A nanobody against the helical surface of ribosomal protein bS20

The surface this nanobody covers on bS20, a protein of the bacterial small ribosomal subunit, is almost entirely helical. It mixes charged and polar side chains with leucines, isoleucines, tyrosines and a histidine.

The target sequence is: MANKPVKKNLSALKRMRQSEKRHERNQAVKSAVKTMTKKFNEVLRGGNEEEIQKVYRDIIKLLDKASSKNILHRNNSSRRISTISRKLHKYLSGKAA

The starting nanobody is: QVQLVESGGGLVQAGGSLRLSCAASGFTSNDREVGWYRQAPGKEREFVAAIDEGRGSTYYADSVKGRFTISRDNAKNTVYLQMNSLKPEDTAVYYCAVIDLSPPSSSKLNVYWGQGTQVTVSS

Modelled complex:
Amino acid sequence: MANKPVKKNLSALKRMRQSEKRHERNQAVKSAVKTMTKKFNEVLRGGNEEEIQKVYRDIIKLLDKASSKNILHRNNSSRRISTISRKLHKYLSGKAA
Amino acid sequence: QVQLVESGGGLVQAGGSLRLSCAASGFTSNDREVGWYRQAPGKEREFVAAIDEGRGSTYYADSVKGRFTISRDNAKNTVYLQMNSLKPEDTAVYYCAVIDLSPPSSSKLNVYWGQGTQVTVSS
Repeated sequence: MANKPVKKNLSALKRMRQSEKRHERNQAVKSAVKTMTKKFNEVLRGGNEEEIQKVYRDIIKLLDKASSKNILHRNNSSRRISTISRKLHKYLSGKAA
Repeated sequence: QVQLVESGGGLVQAGGSLRLSCAASGFTSNDREVGWYRQAPGKEREFVAAIDEGRGSTYYADSVKGRFTISRDNAKNTVYLQMNSLKPEDTAVYYCAVIDLSPPSSSKLNVYWGQGTQVTVSS
């Protein structure tokens, strides 16, 4: 039986560290999306339109950036953007013209 | 000054199609969304579809997904709503609206509404 020592591969160690970093970044992005979505729902209920506009653009920028950096799949980001856009448009549909 | 002109409404049989147009002029920024809304008699105005002019992304109400398509002709500053497989419950006045998302100079969302175009779907 050939008993060869197991050597740590420098490329394997690098890949492991990069995978852990990506995982932490992905979790942080998911948390930020959740937090900003809660904030958006809150500002919609309050009707502060300056905050509504700001939070809306911030969420879209976050999701676009996450998609472009492959943190989130493009379809996932598109679905999430669609949800918040529909909420904004529902708010607008209820306003007097 | 800002102007929105809707067109393309009319009377159509159930199962038919119509194409609405929203021609927008007087805007100084491309950071905006254009939306279609509708209001049937005795009902609240509801969202139908929207397009982000900068990103080209499209959004739809669940009730119209797969039947309606929103699109844009950048050369003419015109947004279209293609309505296929029309149903009597689609009968409403359809409004175009532009939401200016550029950095605000005031504490208010800048939303510009058209005058509306009637769509009537007979059974």

All structures and effects described here are computed, from predicted complexes assessed at their interface, rather than measured. Numbering runs sequentially along each chain and follows no antibody scheme.

Two stretches of the target form the site, Glu49 to Asp64 and Ile81 to Lys95. The binder meets them with all three CDR loops and part of its framework. Each variant is made from, and compared with, the working design, meaning the best one so far.

The first variant has aspartate in place of Tyr59, a CDR2 residue that rests against the target's Ile81, Ser82 and Ser85. The result is a large predicted loss. No reliable bound arrangement emerges, probably because a short, charged side chain cannot cover the helix as the aromatic ring does. Tyr59 stays.

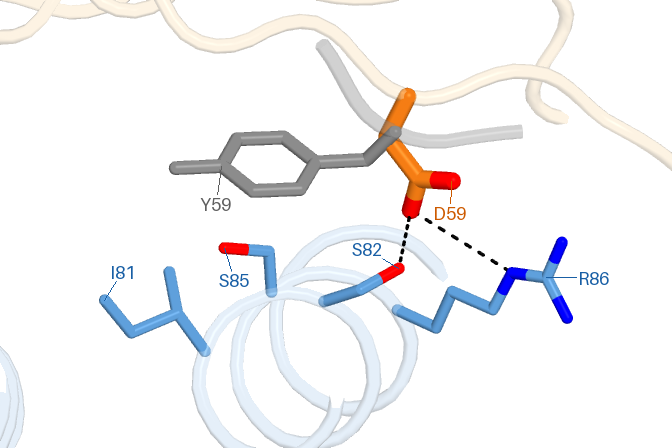
Aspartate (orange) in place of the binder's Tyr59 (gray), with target residues Ile81, Ser82, Ser85 and Arg86 in blue. Here and below, any dashes link polar atoms that lie close in one sampled model; some don't hold up in repeat predictions, and the text doesn't count them.

In CDR3, Leu109 lies against the target's Glu49 and Gln53, and its backbone hydrogen-bonds to Glu49. Phenylalanine in place of Leu109 leaves predicted binding about the same and is not adopted. The ring keeps these contacts and reaches the target's Ile52, Leu88 and Leu92, but the binder's Val111 loses its packing against Leu92. The added contact may partly just replace a neighbor's.

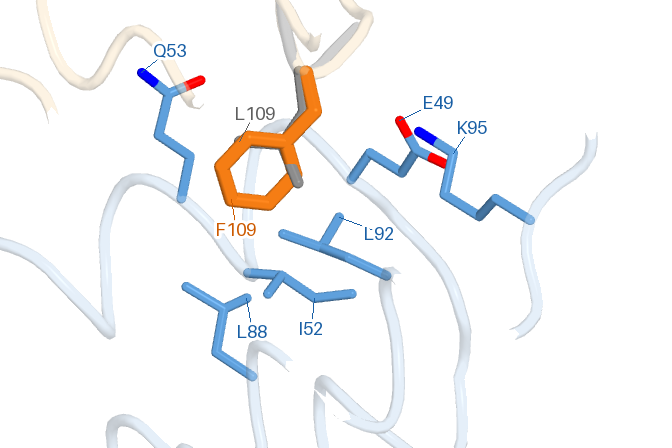
Phenylalanine in place of Leu109, with target residues Glu49, Ile52, Gln53, Leu88, Leu92 and Lys95.

Nearby, the binder's Ser107 forms a main-chain hydrogen bond with the backbone of the target's Glu50. With arginine in place of Ser107, the prediction hardly moves, and serine is retained. Arginine only grazes Glu50, and framework Trp113 loses contact with the target's Ala97, suggesting that neither original contact is essential.

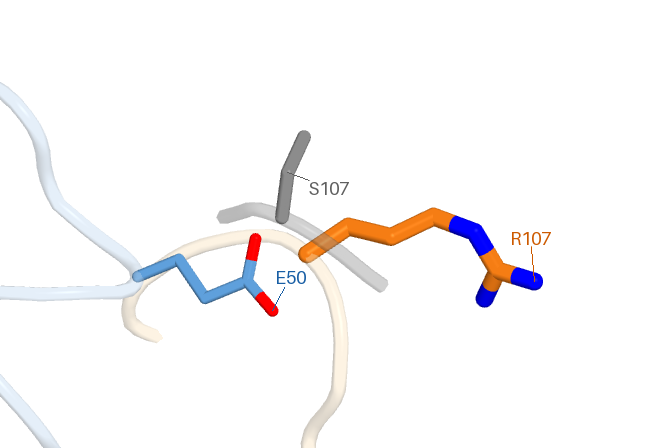
Arginine in place of Ser107, with the target's Glu50.

Glutamine in place of Asp31 alters a CDR1 residue that forms a salt bridge with the target's Arg57. Predicted binding is essentially unchanged, so Asp31 remains. The glutamine makes only glancing contact with Arg57. The bridge may contribute little overall, as is common when water competes for both charges.

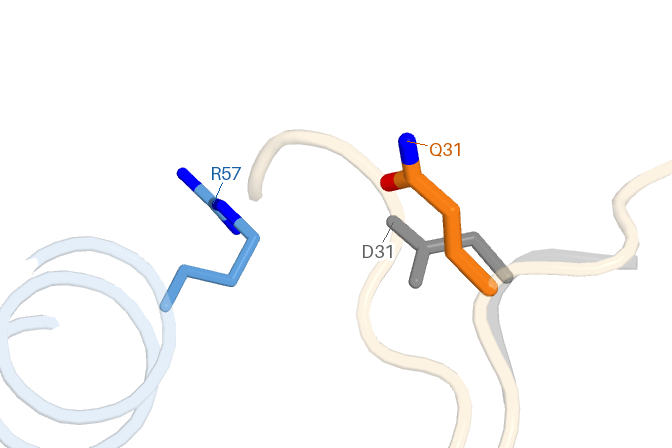
Glutamine in place of Asp31, with the target's Arg57.

Pro103 in CDR3 just brushes the target's Gln53. Lysine in place of Pro103 is predicted to boost binding and enters the working design. The backbone at this position now hydrogen-bonds to Gln53, and the binder's Leu101 settles against the same residue. Proline restricts the main chain and lacks an amide hydrogen, so the benefit may owe more to its removal than to lysine's charge.

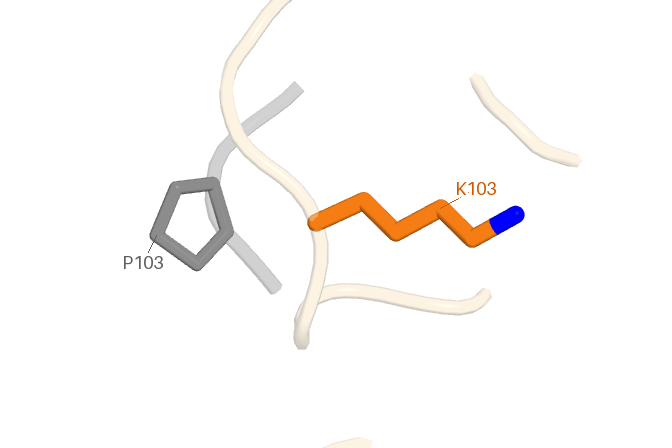
Lysine in place of Pro103, with no target residue close enough to be drawn.

The next variant combines two CDR3 mutations, lysine in place of Ile99 and isoleucine in place of Ser105. Ile99 sits against the target's Leu92, while Ser105 skims its Glu50, Gln53 and Lys54. Together they are predicted to diminish binding sharply, and neither is kept. The complex cannot be modelled with confidence. A charge forced into a hydrophobic contact at position 99 is a plausible cause, although this variant does not separate the two mutations.

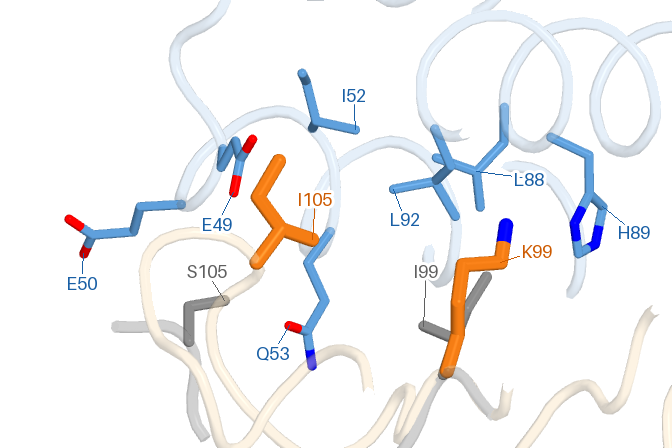
Lysine in place of Ile99 and isoleucine in place of Ser105, laid onto the earlier pose, with target residues including Glu50, Gln53, His89 and Leu92.

Serine in place of Asp100 changes a CDR3 residue that scarcely reaches the target's Gln53. A large predicted loss follows, and the aspartate stays. The variant has no dependable pose, and direct contacts do not explain why. Asp100 may help hold the loop in shape.

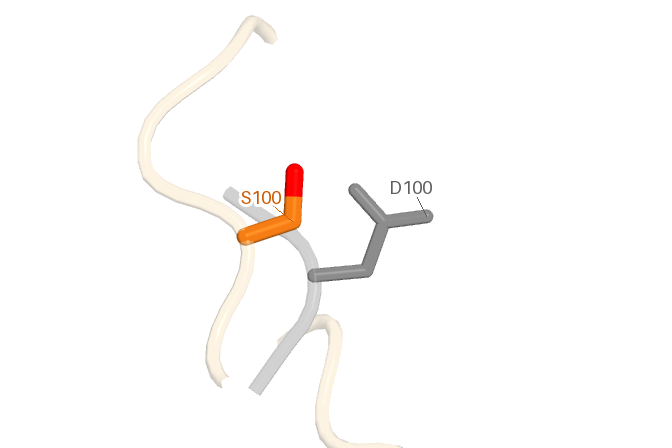
Serine in place of Asp100, with no target residue near enough to appear.

In the working design, Val111 of CDR3 touches the target's Leu92 only lightly. Isoleucine in place of Val111 brings a predicted loss and is set aside. The larger side chain does pack against Leu92, so the contacts alone do not account for the result. Its extra carbon may crowd neighboring residues.

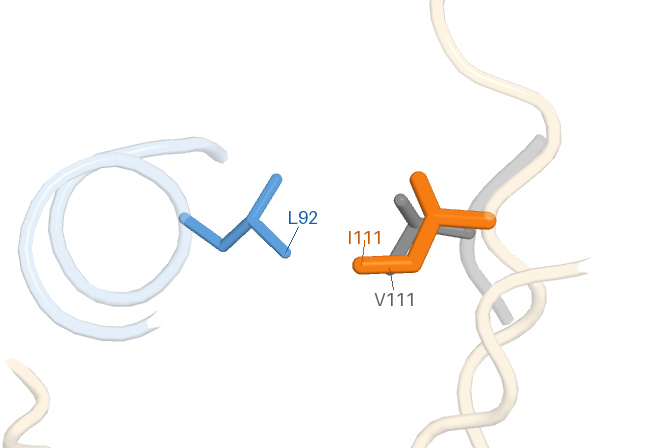
Isoleucine in place of Val111, with the target's Leu92.

Threonine in place of Ser106 adds a methyl group to a CDR3 residue in marginal contact with the target's Glu50. The predicted effect is neutral, and serine remains. Threonine's contact is just as faint, so the methyl group probably finds nothing to rest against.

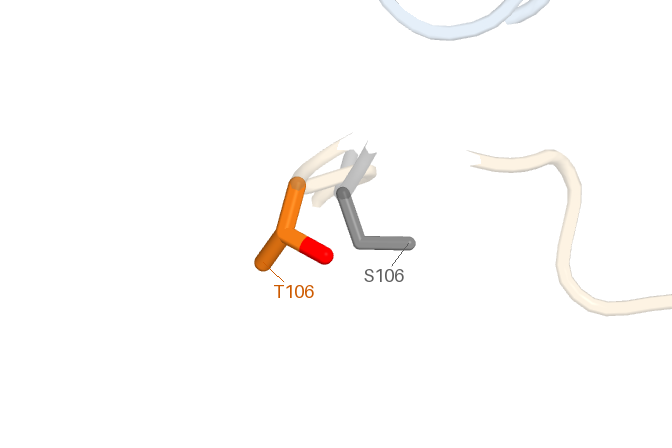
Threonine in place of Ser106, with no target residue within drawing range.

Gly35, at the end of CDR1, has no consistent contact with the target. Threonine in place of Gly35 is predicted to diminish binding greatly and is discarded. No convincing complex is obtained, so there are no new contacts to interpret. A branched side chain may not fit here, disturbing either the binder's own packing or the space for the target's nearby His89.

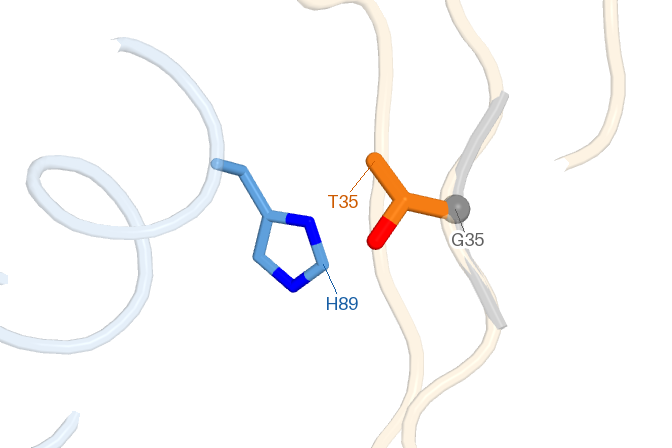
Threonine in place of Gly35, laid onto the earlier pose, with the target's His89.

Leu101 in CDR3 lies against the target's Gln53 and Tyr56. Phenylalanine in place of Leu101 gives a predicted gain and joins Lys103 in the working design. The ring retains both contacts and also packs against the target's Arg57, though the binder's Glu33 loses a hydrogen bond to the target's Ser85. A broad, flat side chain probably covers this patch of helix more fully.

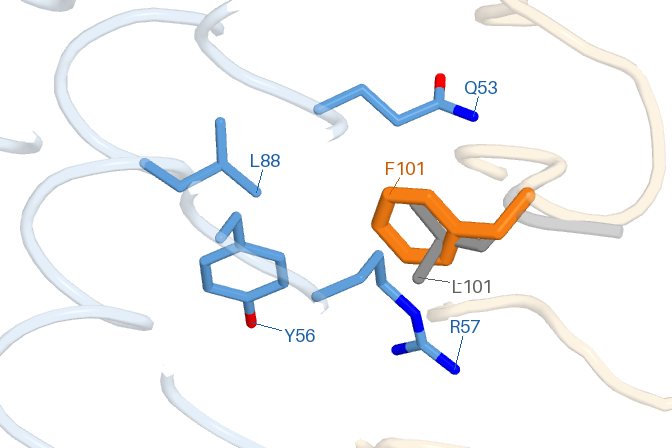
Phenylalanine in place of Leu101, with target residues Gln53, Tyr56, Arg57 and Leu88.

Two CDR1 mutations come together, glutamine in place of Glu33 and threonine in place of Val34. Glu33 hydrogen-bonds to the target's Tyr56 and His89 and leans on Tyr56, whereas Val34 makes no lasting contact. The pair is predicted to boost binding, and both are carried forward. Gln33 keeps the hydrogen bonds without the packing, and Thr34 remains out of contact. The binder's Leu109 picks up the target's Tyr91, while Ile99 and Ser105 give up packing against the target's Leu88 and Gln53, respectively. A neutral amide may be cheaper to bury than a carboxylate, but neither mutation can be credited alone.

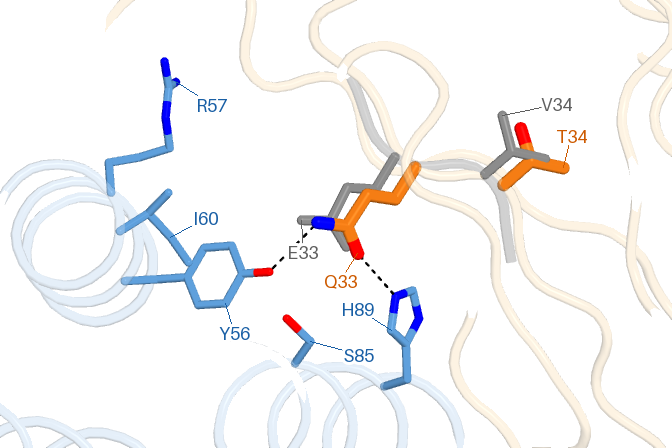
Glutamine in place of Glu33 and threonine in place of Val34, with target residues Tyr56, Arg57, Ile60, Ser85 and His89.

The binder's Leu109 now contacts the target's Glu49, Ile52, Gln53 and Tyr91, and keeps its backbone bond to Glu49. Asparagine in place of Leu109 makes no appreciable difference to predicted binding, so leucine stays. Asparagine has no stable contact, and the rest of the interface adjusts. The binder's Arg45, Phe47 and Ile99 gain contacts with the target's Ser93, Arg86 and Gln53, respectively, while its Tyr37 and Phe101 lose packing against Leu92 and Gln53. With phenylalanine also neutral here, position 109 appears tolerant despite its many contacts.

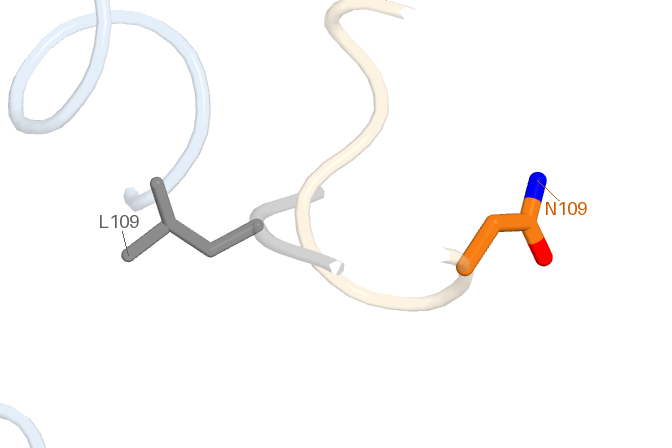
Asparagine in place of Leu109, with the old binder laid onto the new pose and no target residue close enough to show.

Another variant puts glycine in place of both Ser105 and Ser106 in CDR3. Both serines graze the target's Glu50, and Ser105 also brushes Gln53 and Lys54. Predicted binding holds level, and the serines are retained. Gly105 has no regular contact and Gly106 still skims Glu50, suggesting that these side chains contribute little.

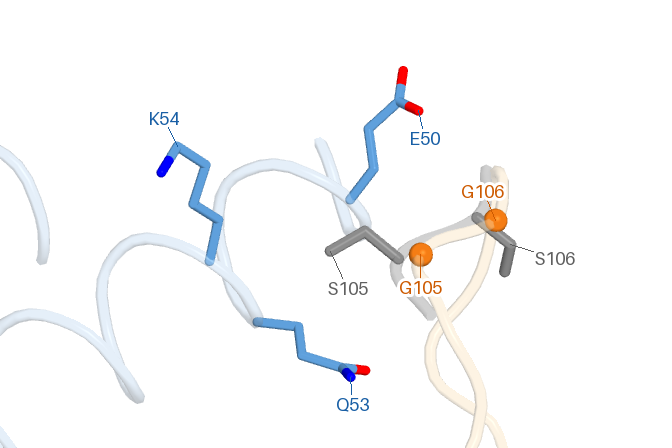
Glycine in place of Ser105 and Ser106, with target residues Glu50, Gln53 and Lys54.

Tyrosine in place of Phe101 adds a hydroxyl to the CDR3 residue that covers the target's Gln53, Tyr56 and Arg57 and bonds to Arg57 through its backbone. This is a predicted loss, and phenylalanine stays. Tyrosine packs against the target's Tyr56 and Ile60 instead. The binder's Asp31 loses its salt bridge to Arg57, and its Arg45 loses a hydrogen bond to the target's Ser93 backbone. New contacts from the binder's Gln33, Phe47 and Arg55 apparently do not compensate. Accommodating the hydroxyl may push the ring off its preferred seat.

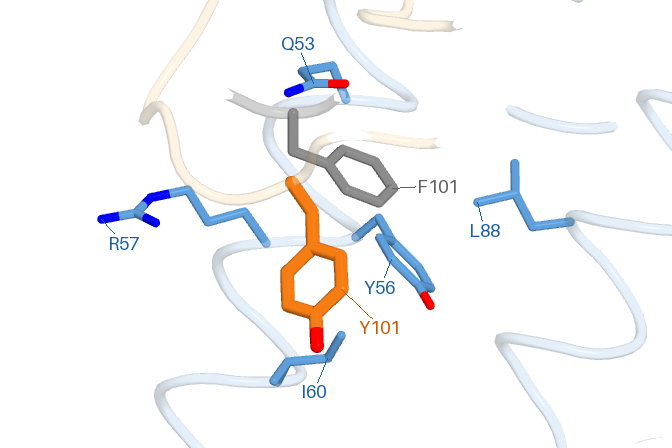
Tyrosine in place of Phe101, with target residues Gln53, Tyr56, Arg57, Ile60 and Leu88.

Arginine in place of Ile99 changes only the CDR3 residue that rests on the target's Leu92. The predicted loss is large, and isoleucine is kept. No trustworthy pose is found, as with the earlier variant carrying lysine here. Both results suggest that this nonpolar contact is a poor home for a long, positively charged side chain.

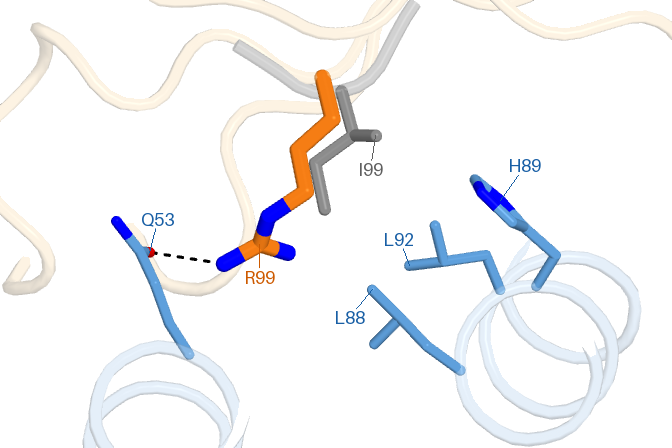
Arginine in place of Ile99, with target residues Gln53, Leu88, His89 and Leu92.

Threonine in place of Asp31 is paired with aspartate in place of Ala50. Asp31 in CDR1 bridges to the target's Arg57, and Ala50 in CDR2 sits against its His89. The combination is predicted to diminish binding severely and is not adopted. The binder shifts: Thr31 has no steady partner, and Asp50 contacts and hydrogen-bonds to the target's Ser82. The binder's Gln33 loses its bond to Tyr56, and its Tyr37 loses both the bond to His89 and packing against Leu92, while its Phe47, Arg55 and Tyr59 find new contacts. Since removing the salt bridge was neutral earlier, a larger, charged residue at position 50 is the likelier cause, though it is not tested alone.

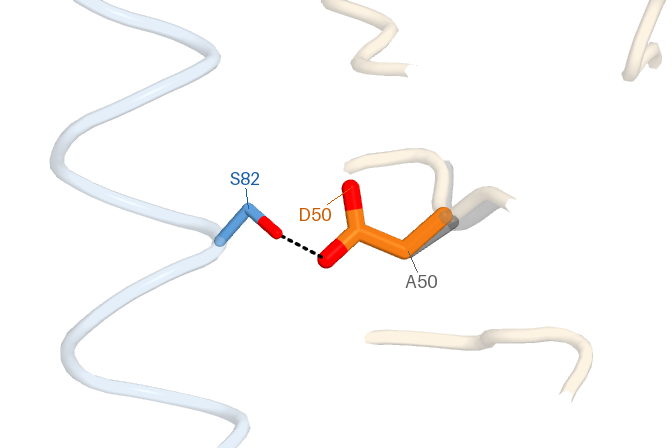
Aspartate in place of Ala50, with the old binder laid onto the new pose and the target's Ser82 shown.

The best design overall carries glutamine in place of Glu33, threonine in place of Val34, phenylalanine in place of Leu101 and lysine in place of Pro103. It shows a large predicted gain over the start, with a confidently modelled interface.

Its sequence is: QVQLVESGGGLVQAGGSLRLSCAASGFTSNDRQTGWYRQAPGKEREFVAAIDEGRGSTYYADSVKGRFTISRDNAKNTVYLQMNSLKPEDTAVYYCAVIDFSKPSSSKLNVYWGQGTQVTVSS

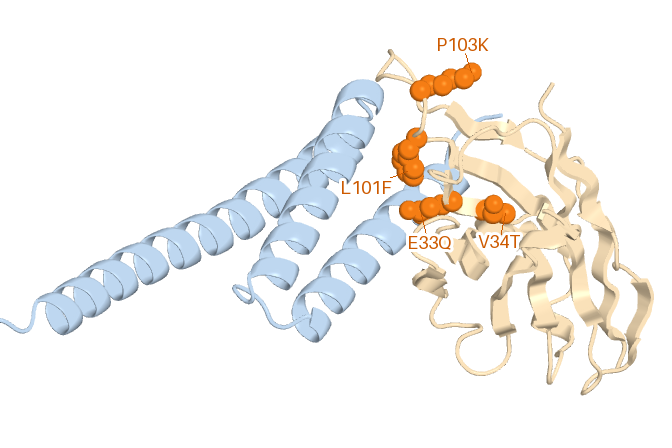
The whole final complex, with the target in pale blue, the binder in pale orange and the side chains that differ from the start as orange spheres.

The predictions favor a binder that covers both helical stretches with well-fitted, mostly uncharged side chains. Phenylalanine at 101 suits the target's Gln53, Tyr56 and Arg57 better than leucine or tyrosine does. Isoleucine at 99 supplies a nonpolar partner for the target's Leu92, and tyrosine at 59 lies across its Ser82 and Ser85. The target's His89 is surrounded by the binder's Gln33, Tyr37, Phe47 and Ala50, with Gln33 favored as a pair with Thr34. The predictions also favor keeping Gly35 and Asp100 and using lysine rather than proline at 103, possibly for reasons of shape.

The changes they disfavor are positive charge at binder position 99, aspartate at 59 and probably at 50, and added bulk at 35 or 111. Positions 31, 105 to 107 and 109 accept some substitutions without predicted benefit. On this surface, an added contact does not by itself bring a predicted gain, and a residue that hardly meets the target can still be one to preserve.